Q: The target is a bacterial metal-binding protein: MECFTPIRCQPKGAILKDRVTICDTCAEPGGRAPGADWAMALTKAAQDCGLQVEFVTCSCLNMCQSPVAFALQGAHKATYLFSGADPAQDTQDMLGLLKLYADAPEGWITEAEAAGRLRLCLQGRVPKL

The starting design is a 63-residue minibinder: QRTYYNVSEKEQYDKIIELFGDNFLWAIFLEKEEVGDIIIYRYEIEFKDGTVDYVIFKRRKNQ

Computed backbone of the complex, before any changes:
Amino acid sequence: MECFTPIRCQPKGAILKDRVTICDTCAEPGGRAPGADWAMALTKAAQDCGLQVEFVTCSCLNMCQSPVAFALQGAHKATYLFSGADPAQDTQDMLGLLKLYADAPEGWITEAEAAGRLRLCLQGRVPKL
Amino acid sequence: QRTYYNVSEKEQYDKIIELFGDNFLWAIFLEKEEVGDIIIYRYEIEFKDGTVDYVIFKRRKNQ
């Protein structure tokens, strides 16, 4: 699944779903890049709990210091950047984060207990446009 | 500001969760600095009420 085409960038116009973009090239030294497999696992986990969230992959988010990196975006909502997520233990915390984001006015999260370990993975946030 | 000694990189996240439990919103890593044989890590802890505090970990380079 591609984030962009090289010549034509088609904006995902009326985004009906919040979106998580997961880096699929970041890996620990000597390891496989886990992002694509995690996106698939997260898609299934979100479907199983009824979350309306799109998971996509992108080849680089320039946050490879700590795999795995991801971005969280939604129409008219804040944008969040994370790194250091661990697919082996953070899937449920990701679902918690996504529920918080969906319920937060303009995506601006003010209580984050349900995001568990991901509370320590925040790299940046930008208010809604 | 709180300073803690001899906490490994692997233990820092667990230490922050232990110290603050559900009372913090985000823990943001700010910097890692080496001063001689001491490594210093600085975190900003943002609380739910918008106030901030800082956590410092210091450990010797090792091993």

How does it sit?

A: Its second strand lies against the target. Binder Leu25 rests on target residues Ile109 to Ala112, Trp26 reaches Phe82 and Leu122 among others, and Ala27 pairs backbones with Arg119. Binder helix residues Tyr13 and Ile16 meet target Leu120, while Glu46 and Lys48 form salt bridges with target Arg125 and Glu113. All structures and outcomes here are computed, with no experimental confirmation. Residues named with numbers above 63 are the target's, and the rest are the binder's.

Q: The first round makes F29N and E46H. What is the predicted binding consequence?

A: Improvement, and a large one. Loop residue Asn29 grazes target Leu122 and Gln123, where Phe29 has no lasting contact. His46 gives up the Arg125 salt bridge, while the backbones of Phe24 and Leu25 gain hydrogen bonds to Arg119. The strand may seat better, though neither mutation can be credited alone. Both enter the baseline, the best design so far, on which each round builds.

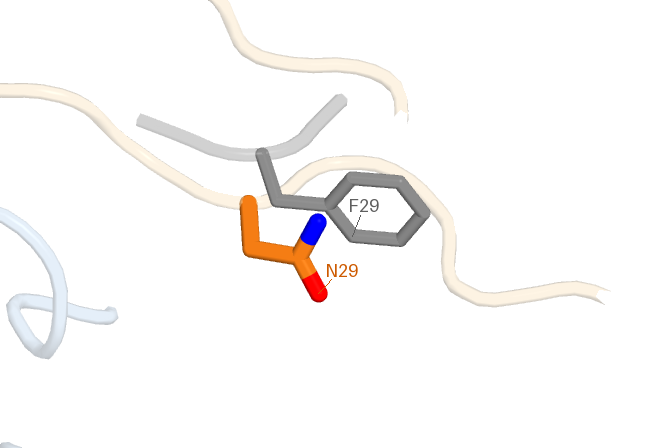
F29N, with no target residue near enough to draw; close-ups show old side chains gray, new ones orange and target residues blue. Each close-up shows one of several predicted models, with close polar atoms joined by dashes; the text counts only contacts that most of the models share.

Q: Any predicted binding penalty from W26I?

A: Yes, a large one. Isoleucine keeps target Arg119 and Leu122 but loses Phe82, Ile109 and Ala112. It probably cannot span the surface covered by tryptophan's broad rings.

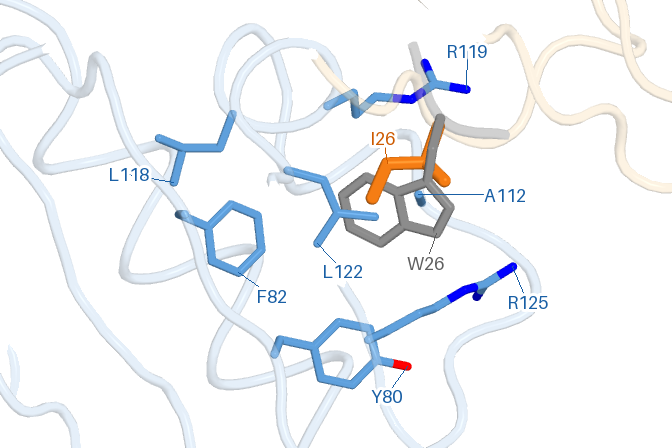
W26I beside target Phe82, Ala112, Arg119 and Leu122.

Q: Would L25Y with W26E be expected to raise or lower binding?

A: Lower it sharply, most likely. No reliable pose emerges. Putting a charge in Trp26's largely nonpolar site is a plausible cause, though Tyr25 may contribute.

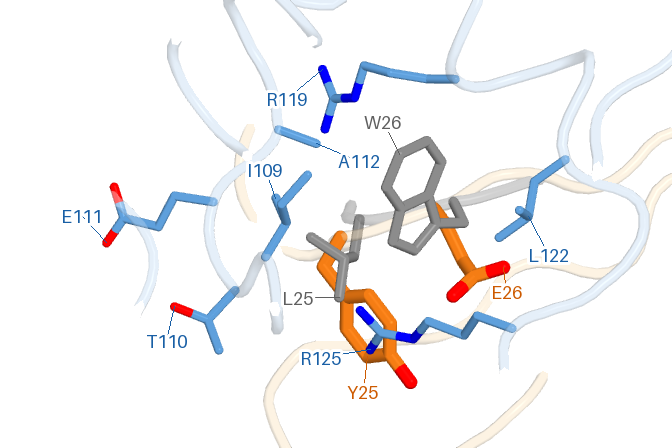
L25Y and W26E, overlaid on the baseline pose, near target Ile109 to Ala112.

Q: What verdict describes the modelled effect of Y13T, F24Q and W26L?

A: Decline, a steep one. Three aromatic side chains that lie against target Arg119 go at once, and the binder's placement becomes uncertain.

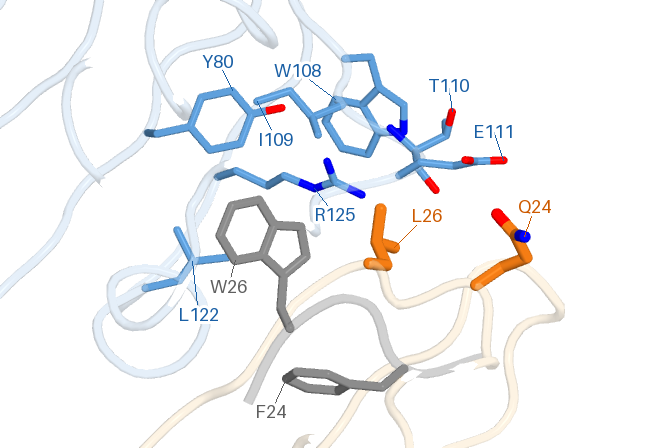
F24Q and W26L, overlaid on the baseline pose, near target Ile109, Glu111 and Leu122.

Q: Is a penalty expected from F24E with N29T?

A: Yes, a heavy one. Phe24 normally leans on target Arg119, and Asn29 brushes Leu122. Glutamate might seem a good partner for arginine, but there is no dependable pose to support that pairing.

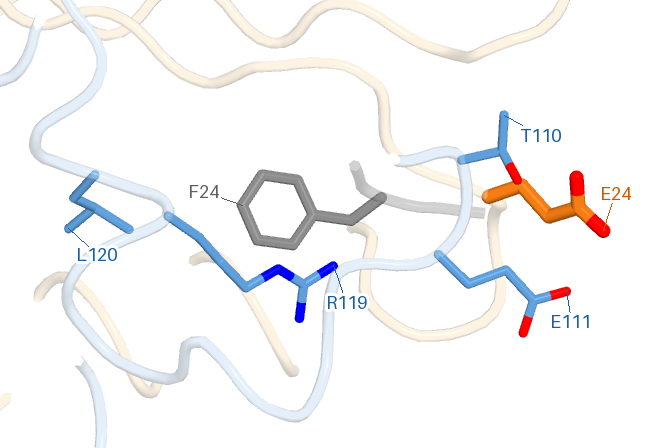
F24E, overlaid on the baseline pose, near target Glu111 and Arg119.

Q: Should A27L raise or lower predicted binding?

A: Lower it, by a lot. Leu27 keeps the backbone bond to target Arg119 and still touches Leu120, but Ile16 loses Leu120 and Tyr13 loses Arg119. The extra bulk may push the binder's helix away.

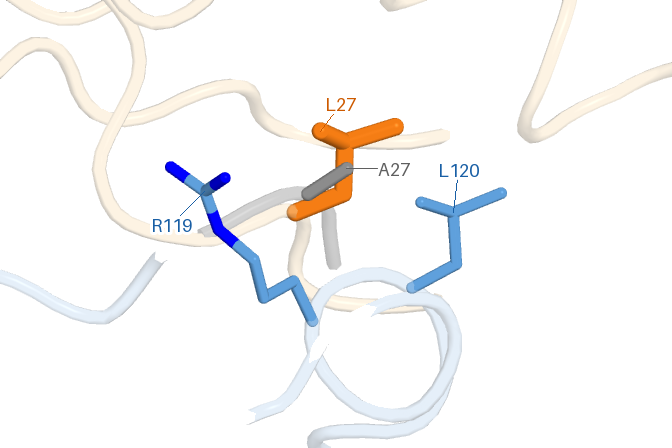
A27L beside target Arg119 and Leu120.

Q: And the computed consequence of W26Q?

A: Decline, a large one, with no trustworthy pose. Glutamine can donate a hydrogen bond as tryptophan can, but presumably offers too little nonpolar surface to target Phe82, Ile109 and Leu122.

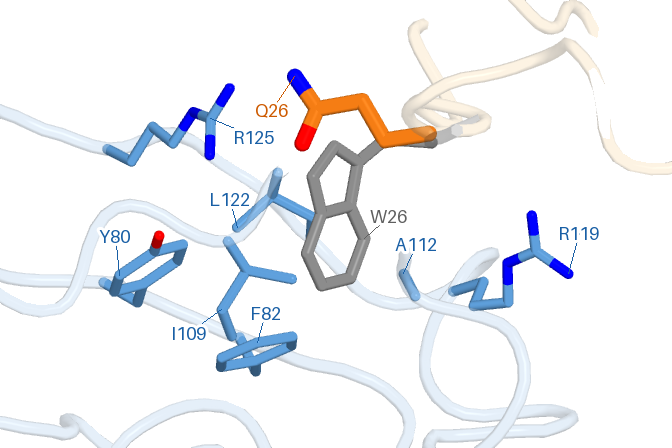
W26Q, overlaid on the baseline pose, near target Phe82, Ile109 and Leu122.

Q: Does Y13L carry a predicted penalty?

A: None; it's a bonus, and joins the baseline. Leu13 keeps target Gly116 and Leu120 while releasing Arg117 and Arg119, and Lys48 gains a salt bridge to Glu111. A compact hydrophobic side chain may fit against Leu120 more easily.

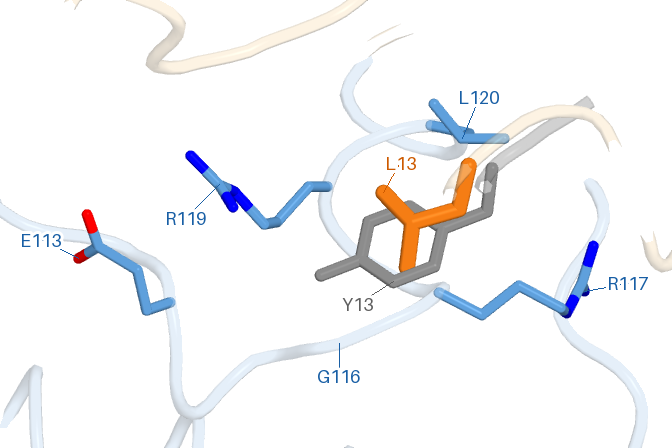
Y13L beside target Gly116, Arg117, Arg119 and Leu120.

Q: Which way would L13H, N29F and H46E be expected to move binding?

A: Far down. His13 hydrogen-bonds to target Arg117 and Glu46 regains Arg125, but residues 24 and 25 lose their backbone bonds to Arg119. This reverses the first round's mutations, and hints that strand seating matters more than that salt bridge.

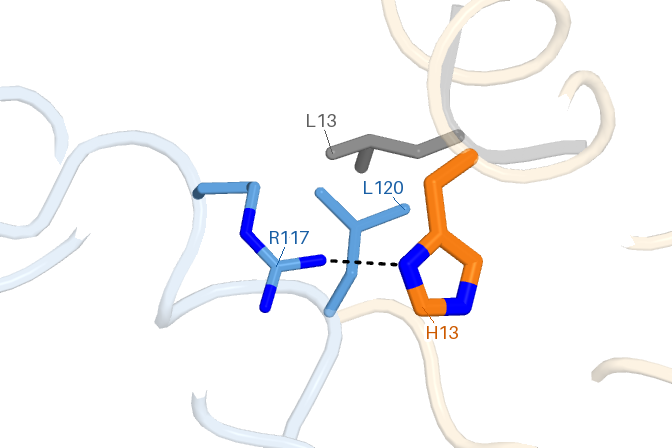
L13H near target Arg117 and Leu120, with the old binder overlaid on the new pose.

Q: A verdict on the predicted effect of Q12M, L13T and W26Y?

A: Decline, and a marked one. Met12 skims target Leu120 as Gln12 does, and Thr13 trades Gly116 for Arg117. Tyr26 picks up Arg125 but loses Phe82, Ile109 and Ala112, and the bonds from residues 24 and 25 to Arg119 disappear. A single ring may be too small, though it isn't tested alone.

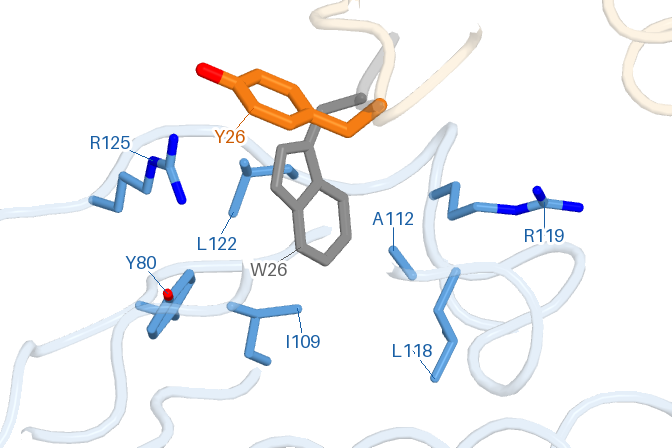
W26Y beside target Ile109, Arg119, Leu122 and Arg125.

Q: Any modelled penalty from L25Y with A27Y?

A: Yes, a severe one, and the binder cannot be placed with confidence. As with A27L, a large residue may not fit where Ala27 meets target Leu120, but Tyr25 could share the blame.

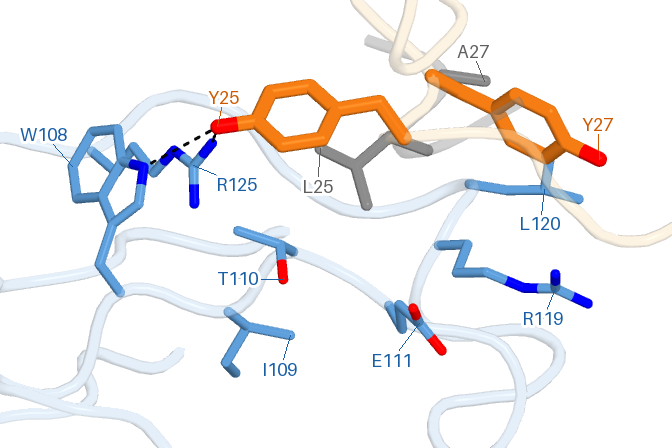
L25Y and A27Y near target Thr110, Glu111, Arg119 and Leu120.

Q: Would I28H with Y43S raise or lower expected binding?

A: Lower it, most likely. His28 stays against target Gln123 and adds a hydrogen bond to Leu122's backbone. However, Ser43 lacks tyrosine's faint touch on Leu120, and Ala27 loses that residue too. The new bond may not repay the lost packing.

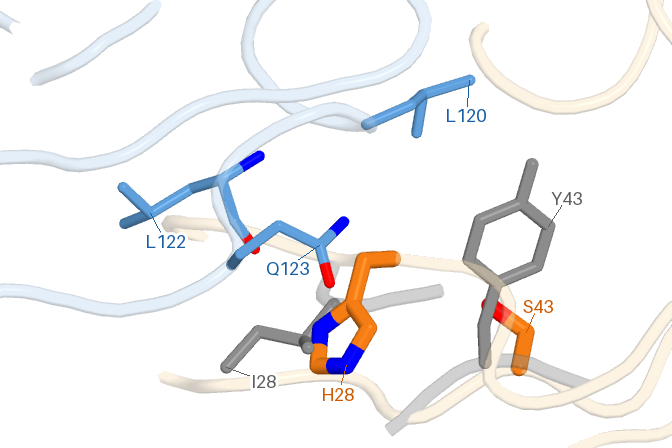
I28H and Y43S near target Leu120, Leu122 and Gln123.

Q: How would you sum up the prediction for L25E, I28E and N29F?

A: A large decline. Glu25 adds hydrogen bonds to the target backbone, Glu28 keeps Gln123, and Phe29 gains Ser66 and backbone bonds to Leu122 and Gln123. But Glu25 sits close to target Glu111 and Glu113, so repulsion may outweigh those gains.

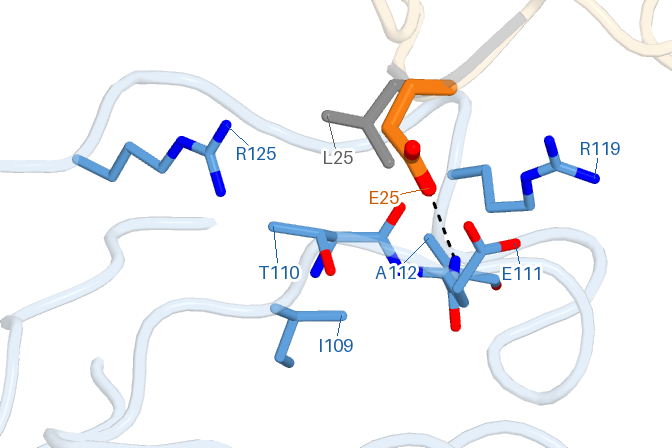
L25E beside target Thr110, Glu111 and Ala112.

Q: Is there a computed penalty for L13H, F24W and N29F?

A: Yes, a big one. His13 loses target Gly116, and Lys48 loses Glu111. Trp24 adds Leu120, while Phe29 remains marginal. These shifts don't single out a cause, although L13H and N29F also appear together in an earlier decline.

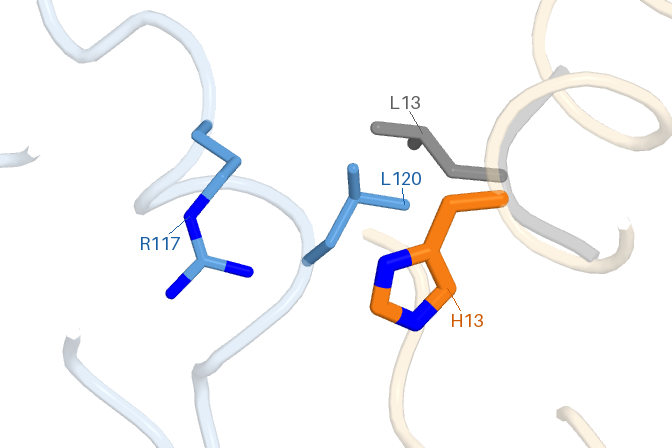
L13H near target Arg117 and Leu120, with the old binder overlaid on the new pose.

Q: Are Q12L, L25S and Y43V expected to raise or lower binding?

A: Raise it, most likely, so all three enter the baseline. Ser25 exchanges leucine's packing for a hydrogen bond to target Thr110's backbone. Trp26 gains Leu97 and a bond to Ile109's backbone, and Ile28 meets Leu122. Position 12 still only grazes Leu120, and Val43 has no stable contact. Small, polar serine may let the tryptophan settle deeper, but its share isn't isolated.

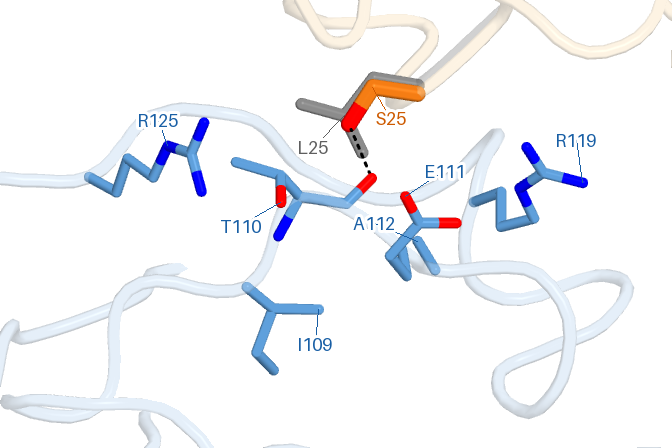
L25S beside target Ile109, Thr110, Glu111 and Arg119.

Q: What is predicted for N29E?

A: Decline. In this baseline, Asn29 pairs backbones with target Leu122, whereas Glu29 holds no contact. Residues 24 and 25 also lose their bonds to Arg119, and Trp26 loses Leu97, suggesting a disturbance along the whole strand.

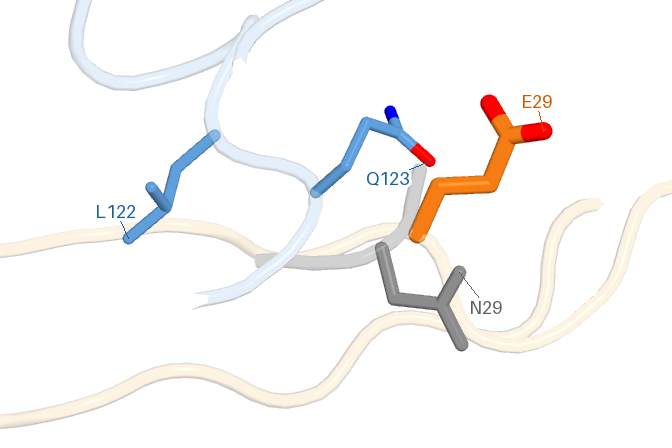
N29E near target Leu122 and Gln123.

Q: Any expected penalty from L13K, I17V and W26R?

A: Yes, a large one, leaving no credible pose. Ile17 hardly reaches the target, but the other mutations put positive charges at nonpolar contacts near target Arg119, which is probably unfavorable.

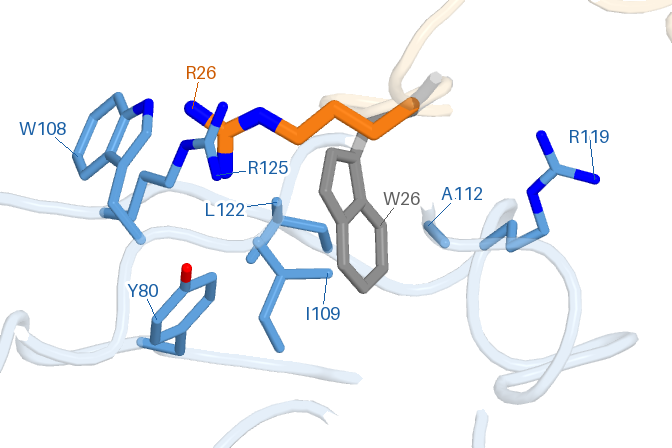
W26R, overlaid on the baseline pose, near target Ile109, Arg119 and Arg125.

Q: Which design comes out best overall?

A: The one carrying Q12L, Y13L, L25S, F29N, Y43V and E46H: QRTYYNVSEKELLDKIIELFGDNFSWAINLEKEEVGDIIIYRVEIHFKDGTVDYVIFKRRKNQ

Its interface is confidently modelled, and its predicted binding is far better than the starting design's.

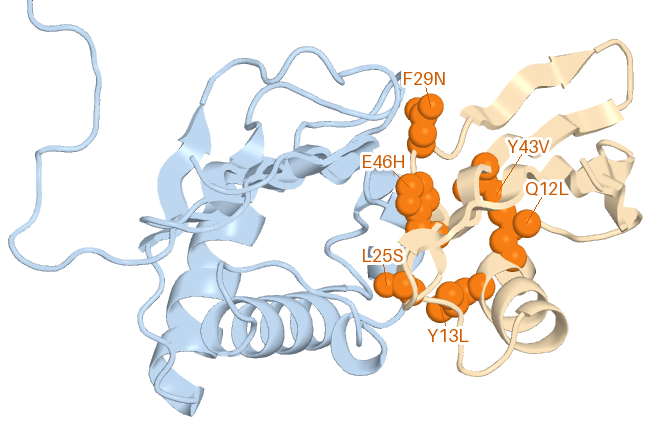
The final complex, with the target pale blue, the binder pale orange and the side chains changed from the start as orange spheres.

Q: What does this target want from a binder?

A: The predictions favor a strand and its flanking loops, binder residues 24 to 29, held by backbone hydrogen bonds to target Arg119 and Leu122. Trp26 anchors it against target Phe82, Leu97, Ile109 and Leu122, and every variant replacing it fares far worse.

Around that anchor, they favor a small alanine at 27, leucine at 13 against target Leu120, and Lys48 facing Glu111 and Glu113. Asparagine beats glutamate at 29. Phe24, Ser25 and Ile28 also belong to the preferred interface, though their evidence comes from combined mutations.

They argue against bulk at 27, smaller or charged residues at 26, and probably acidic residues near target Glu111 and Glu113. An added hydrogen bond or salt bridge is not expected to help if it costs the strand its fit.